# Mutations in a minibinder against Anaeromyxobacter prephenate dehydratase

Target, prephenate dehydratase from Anaeromyxobacter: MRVGYLGPPGTFSEEAVSRCEPVRGAEAVPFPTFADAHEALLRGELDAALLPIENSIEGAVSAVLDLLVHRPGARIRAELLLQVRQHLLARPGTRLEQVRRVLSHPQPLGQCARFLRTRLPAASLEPALSTAEAARKVAAGEPDAAALGPRRAAERYGLEVLAENVQDSDENVTRFVLLAREDAPPTGADRTSIAFTLDRDRPGGLYEVMGEFARRGINLSKIESRPTKQAMGHYVFYLDFEGHRADPAGASALEGVRAQVHELHLLGSYPRTGAPV

Starting minibinder: MDEFDKEFLKLMKEFKSPIMNKIFEKIEKKFPKLTAKEKLKIFVKELKKFKKENPGERVRVSN

Computed backbone of the complex, before any changes:
Amino acid sequence: MRVGYLGPPGTFSEEAVSRCEPVRGAEAVPFPTFADAHEALLRGELDAALLPIENSIEGAVSAVLDLLVHRPGARIRAELLLQVRQHLLARPGTRLEQVRRVLSHPQPLGQCARFLRTRLPAASLEPALSTAEAARKVAAGEPDAAALGPRRAAERYGLEVLAENVQDSDENVTRFVLLAREDAPPTGADRTSIAFTLDRDRPGGLYEVMGEFARRGINLSKIESRPTKQAMGHYVFYLDFEGHRADPAGASALEGVRAQVHELHLLGSYPRTGAPV
Amino acid sequence: MDEFDKEFLKLMKEFKSPIMNKIFEKIEKKFPKLTAKEKLKIFVKELKKFKKENPGERVRVSN
Repeated sequence: MRVGYLGPPGTFSEEAVSRCEPVRGAEAVPFPTFADAHEALLRGELDAALLPIENSIEGAVSAVLDLLVHRPGARIRAELLLQVRQHLLARPGTRLEQVRRVLSHPQPLGQCARFLRTRLPAASLEPALSTAEAARKVAAGEPDAAALGPRRAAERYGLEVLAENVQDSDENVTRFVLLAREDAPPTGADRTSIAFTLDRDRPGGLYEVMGEFARRGINLSKIESRPTKQAMGHYVFYLDFEGHRADPAGASALEGVRAQVHELHLLGSYPRTGAPV
Repeated sequence: MDEFDKEFLKLMKEFKSPIMNKIFEKIEKKFPKLTAKEKLKIFVKELKKFKKENPGERVRVSN
């Protein structure tokens, strides 16, 4: 089994693959862009691709959502919530008091500000293009340096974890979706993702779509809009509901939605995930 | 997309779906003959009222 992700190796995307139970033991294959991984899946070069669609702090991942709508043929087969945990990584044998430089992307440097101020107040902070690049530089022989990044970066570049969970907040969670050519069978505890567009000559369409789910007692867990690139003033709506597209209530709701909308995209039905990993 | 659609979507991020389903059912019972656009305006008003009466209630991302 071959699972694509946004590279380089040692990123949170690769860590997400390593924690994704449906693809345990799979070969993780890095790609330079989301589009490249998605296209490789559609061509049959991959069995699956694990791509982020949402982050609790930064919001929707526009590029991936656009691929799901505009390049059909892949469906969501699973989801994974990854807790974004930052660790202080250094060459084997480095002690914390020896660290004079901390390298990472600006975002992890900001996410660990309290730790850096209290435990490494004399260290200079050096922005890098990515957490993987920072880890690679430290591994290459920067003896007074440490990196901030995921545990997977330590494993990938032969670094030790000097301090675990040094992020200031545990509220940073990235939602990944496992894309495949087929979605999952019903489990009784499922989520379904759809996208749709509305006819501008049909006022109140959003209320009517919501009504199809409400009349059947189906809970929505997400509804958002994004402008399209194709026309000014046109939007794509993304909606997640609790249930499976093959359940009688889900199938009936989707039939009703199809009658109310201009375009309907079934992105997939998949098991609901629990707590972040 | 008009201002009520935008406001509806903004409020949807703040509220749990069971509350929204309950408000929907109330509107359908009370105003069966109104258009969907008129019902959406009432729906937005009801969500705002609920928010004012229940500070701290939020829609969680259940991903």

All structures were predicted by computation, and the effects reported were calculated from their interfaces rather than measured.

## L9→D/L40→Y/N63→L

The triple mutant L9→D/L40→Y/N63→L was predicted to be deleterious relative to the starting design. In that design, L9 in the binder's first helix lay against target L206, I223 and F237, L40 in the third helix met target Y207, and the terminal N63 only grazed the target. The mutant could not be docked with confidence. A carboxylate among the hydrophobic neighbours of position 9 was a plausible cause, but the mutations were not separated, and none was kept.

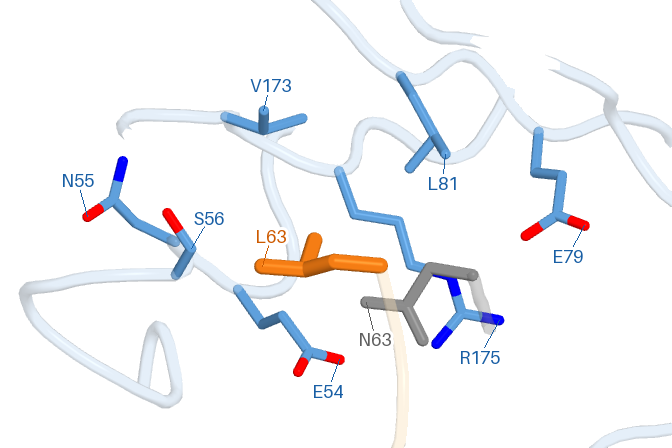
The N63→L site near target E54, S56, L81, V173 and R175, with the old side chain in gray, the new one in orange and target residues in blue. Only one of the repeated predictions is pictured each time, with dashes for its possible hydrogen bonds; a bond that most other predictions lack is treated as absent in the text.

## N63→R

N63→R was predicted to be neutral. The asparagine had only brushed target L81, R191, T273 and G274, and arginine found no stable partner, suggesting that this terminus contributed little. Binder N21 also lost its hydrogen bond to the target I218 backbone. The starting design was retained.

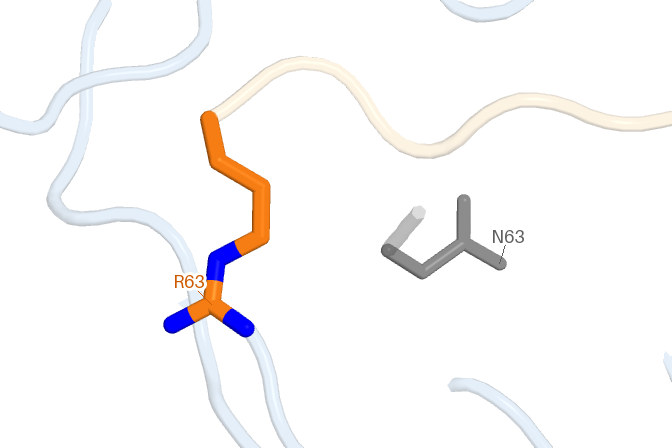
N63→R, with the old binder laid onto the new pose and no target residue close enough to be drawn.

## K37→I

In the third helix, K37→I was predicted to be tolerated, with no gain. Isoleucine touched target loop residue P203 as lysine had, so the positive charge appeared dispensable. Binder M1 lost contact with target S225, and the N21 bond to target I218 again lapsed. The mutation was not adopted.

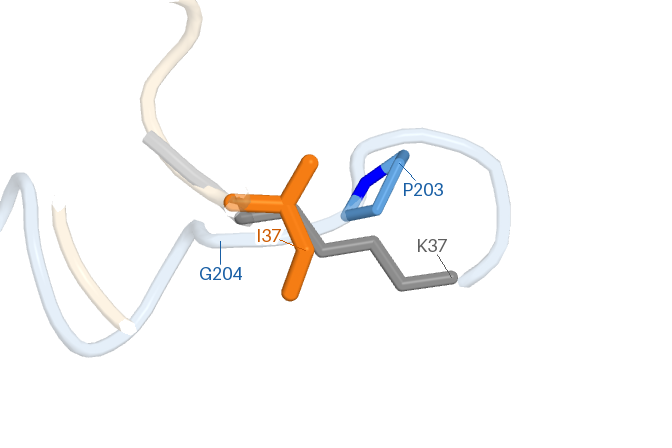
K37→I beside target P203 and G204.

## F8→Y

The prediction for F8→Y, in the first helix, was neutral. Both rings rested against target L206 and M210, and the added hydroxyl gained no hydrogen bond to the target. Binder F24 and F43 lost contact with M210. The starting design remained the best so far.

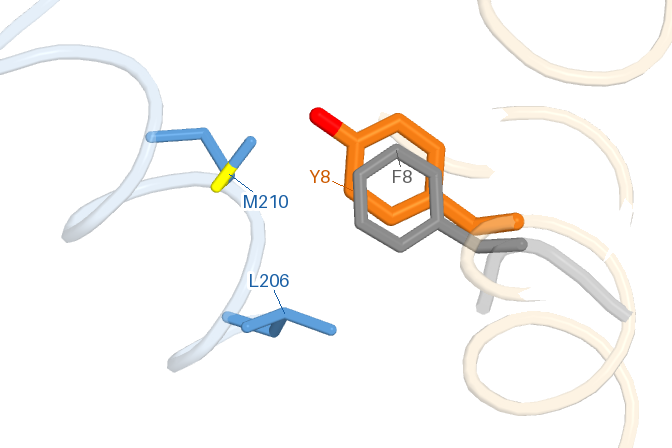
F8→Y with target L206 and M210.

## K37→Y

K37→Y was predicted to be advantageous. Whereas lysine and isoleucine had reached only target P203, tyrosine extended to G204 as well. A broad, flat ring may have covered this proline–glycine loop better than either aliphatic chain. This mutant became the best design so far.

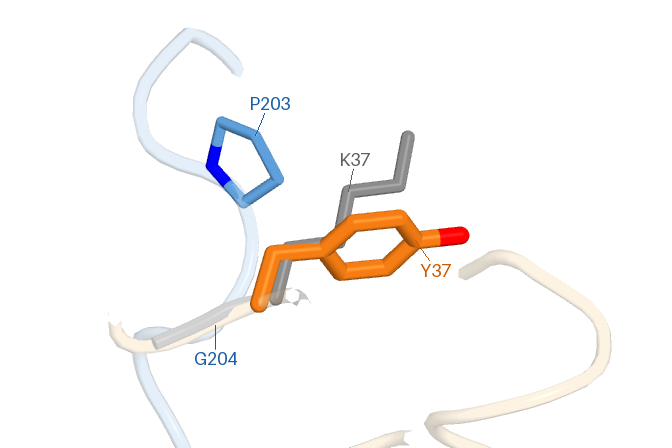
K37→Y at target P203 and G204.

## E28→L

E28→L, in the second helix, was predicted to be severely damaging. The glutamate had formed a hydrogen bond with target Y207, and with leucine no reliable binding pose emerged. Leucine cannot accept a hydrogen bond from a tyrosine hydroxyl, so the loss of this polar anchor was a likely explanation. E28 was kept.

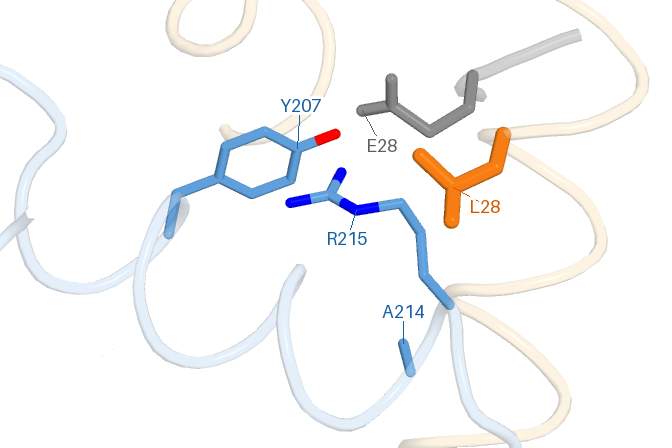
The E28→L site with target Y207, A214 and R215.

## F24→Y

A beneficial effect was predicted for F24→Y, also in the second helix. Phenylalanine had lain along a target helix, against Y207, M210 and A214. Tyrosine preserved these contacts, added G211 and R215, and hydrogen-bonded to R215. The ring could probably lie close because glycine and alanine leave the helix surface open, while the hydroxyl reached its polar edge. The mutation was carried forward alongside Y37.

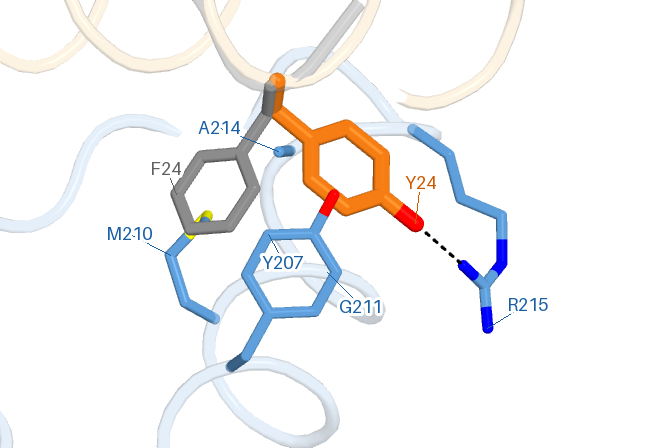
F24→Y with target Y207, M210, G211, A214 and R215.

## Y24→K

Y24→K was predicted to be strongly deleterious. The aromatic ring that had spanned the target helix from Y207 to R215 was removed, and the complex could no longer be modelled confidently. A narrow, flexible lysine presumably covered this surface poorly, and its charge may have been repelled by target R215. The best design so far was unchanged.

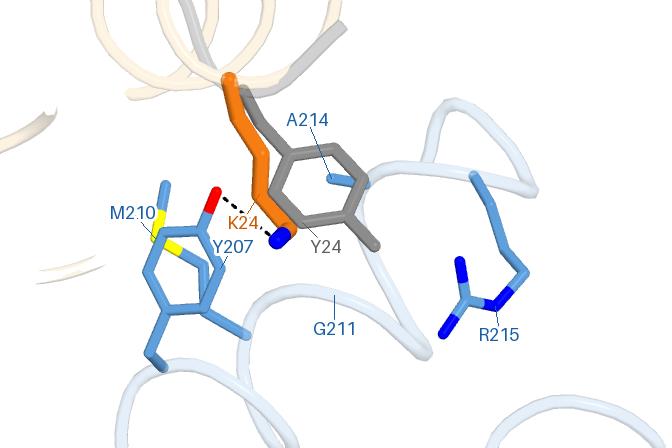
The Y24→K site with target Y207, M210, G211, A214 and R215.

## F8→L/F15→L/Y24→F

Together, F8→L/F15→L/Y24→F were predicted to be advantageous. L8 kept contact with target L206 but not M210, and loop position 15 had no persistent target contact before or after. The restored F24 met target Y207, G211 and A214, giving up M210 and R215, including the hydrogen bond.

Elsewhere, binder K13 and S17 gained contacts with target I223 and L220, respectively, and N21 regained its bond to the I218 backbone. Binder M1, D5 and Y37 lost touch with target S225, L206 and G204, respectively. The binder may have settled differently, but no individual mutation could be credited, and the result did not show phenylalanine to be preferable to tyrosine. All three mutations were carried forward.

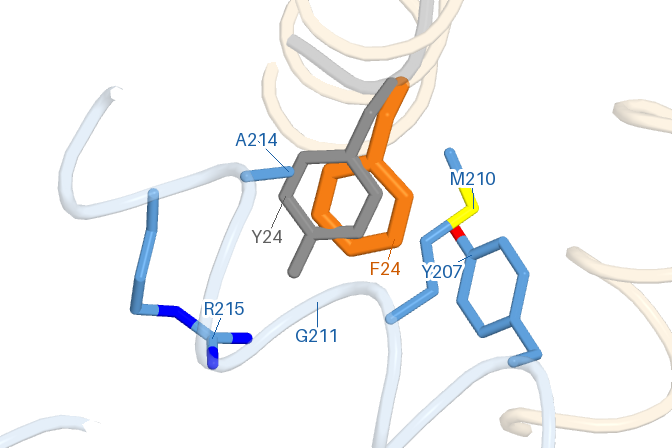
Y24→F with target Y207, M210, G211, A214 and R215.

## K13→R

K13→R, in the first helix, was predicted to be neutral. Lysine had leaned against target strand residue I223, whereas arginine formed a salt bridge with the adjacent E224. Binder E25 meanwhile lost contact with target R215. The new ion pair may simply have offset these losses, and K13 was retained.

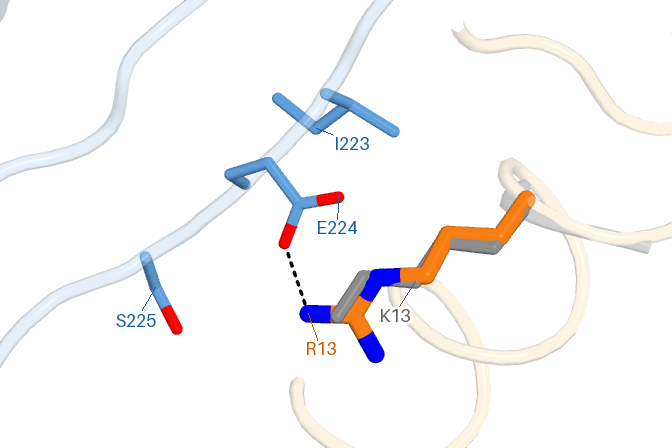
K13→R near target I223, E224 and S225.

## N63→P

At the C-terminus, N63→P was predicted to be tolerated without benefit. Asparagine had been in marginal contact with target V173 and R175, while proline sat against S56 and V173. Binder K13 gained a salt bridge to target E224, but binder E25 lost its contact and backbone hydrogen bond with target R215. The terminus again appeared to matter little, and the mutation was dropped.

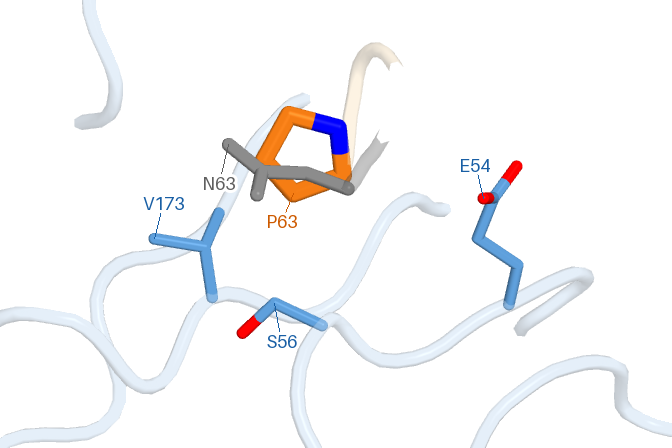
N63→P with target E54, S56 and V173.

## L40→N

L40→N was predicted to be beneficial. Asparagine touched target Y207 just as leucine had, so the local contacts did not explain the gain. Differences arose near the binder's N-terminus, where D2 formed a hydrogen bond to the target G204 backbone, and D5 met G204 and bonded to the G205 backbone. Binder M1 lost target Y235, and binder E25 lost its interactions with target R215. The change may have let the aspartates approach the start of the target helix, where exposed backbone amides suit carboxylates. This mutant became the best design so far.

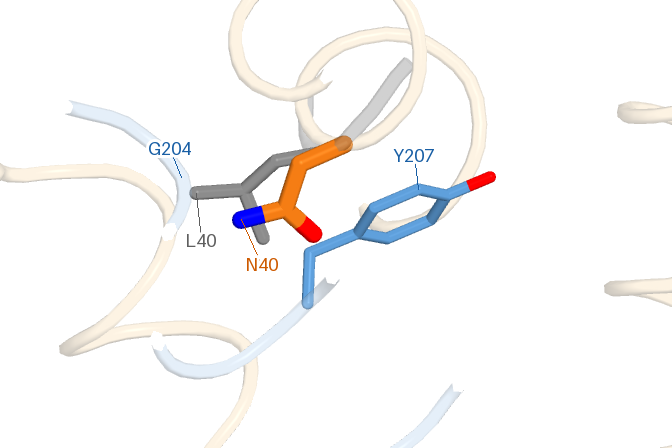
L40→N with target G204 and Y207.

## F43→M

For F43→M, in the third helix, the predicted effect was neutral. Methionine retained the contacts with target Y207 and M210, suggesting that a flexible hydrophobic chain could stand in for the ring. Binder M1 and L8 gained contacts with target Y235 and M210, respectively, while binder E28 lost a salt bridge to target R215. F43 was kept.

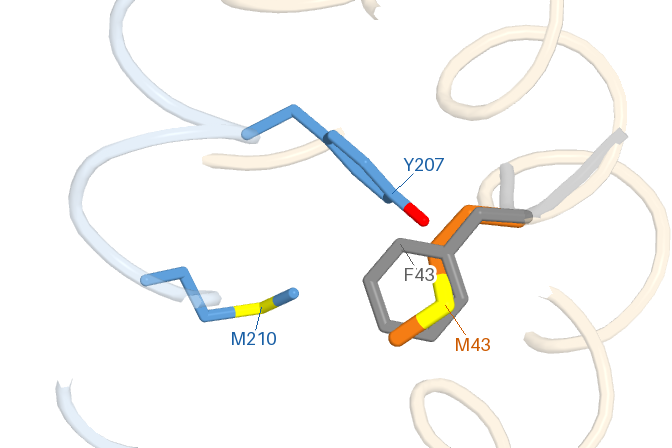
F43→M with target Y207 and M210.

## S17→L

S17→L, early in the second helix, was predicted to be damaging. Serine had touched target N219 and L220 and hydrogen-bonded to the L220 backbone. Leucine kept only the contact with L220, and binder P18 and F24 lost target N219 and M210, respectively. A small polar residue probably suited this strand edge better than a bulky one lacking a hydroxyl. The mutation was discarded.

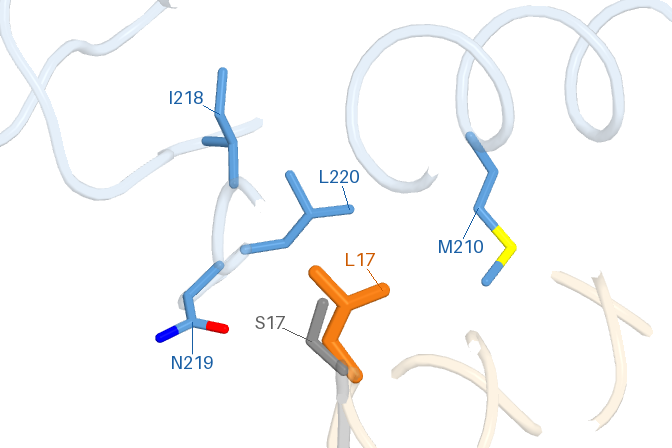
S17→L with target M210, I218, N219 and L220.

## A36→Q

A36→Q, in the third helix, was predicted to be tolerated but no better. Alanine had contacted target G204 and E208; glutamine kept E208 and exchanged G204 for Y207. Binder N21 gained a hydrogen bond to target N219. The site apparently had room for a longer polar side chain, but the mutation was not retained.

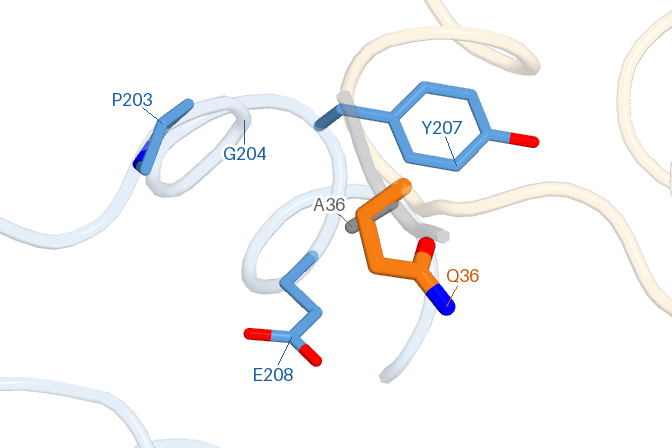
A36→Q with target P203, G204, Y207 and E208.

## Final design and target preferences

The best design overall was the L40→N mutant, which carried F8→L/F15→L/K37→Y/L40→N relative to the start. It was predicted to be far better than the starting design, with a confidently modelled interface.

Final minibinder: MDEFDKELLKLMKELKSPIMNKIFEKIEKKFPKLTAYEKNKIFVKELKKFKKENPGERVRVSN

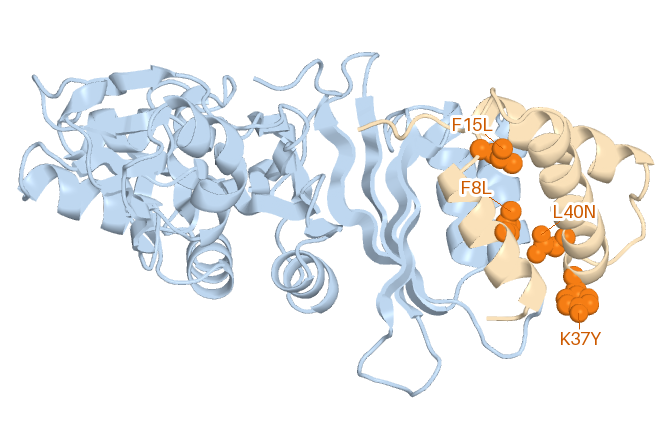
The final complex, with the target in pale blue, the binder in pale orange and side chains that differ from the start as orange spheres.

The predictions favored hydrophobic cover for target L206, Y207, M210 and I223, supplied by binder L8, L9, M12 and F43, with methionine also acceptable at 43. They favored an aromatic ring at binder position 24, along the target helix at G211 and A214, and tyrosine at 37, beside target P203.

Around this core, the preferred models placed polar side chains. Binder E28 bonded to target Y207 and R215, and N40 lay against Y207. Binder D2 and D5 engaged the target backbone from G204 to Y207, S17 and N21 bonded to the backbone at L220 and I218, and K13 paired with target E224. The substitutions tested alone at 13, 36 and 63 made little difference.

The predictions argued against lysine at binder position 24 and against leucine in place of the hydrogen-bonding E28 or S17. A charge at position 9 was also suspect, although it was tested only in combination.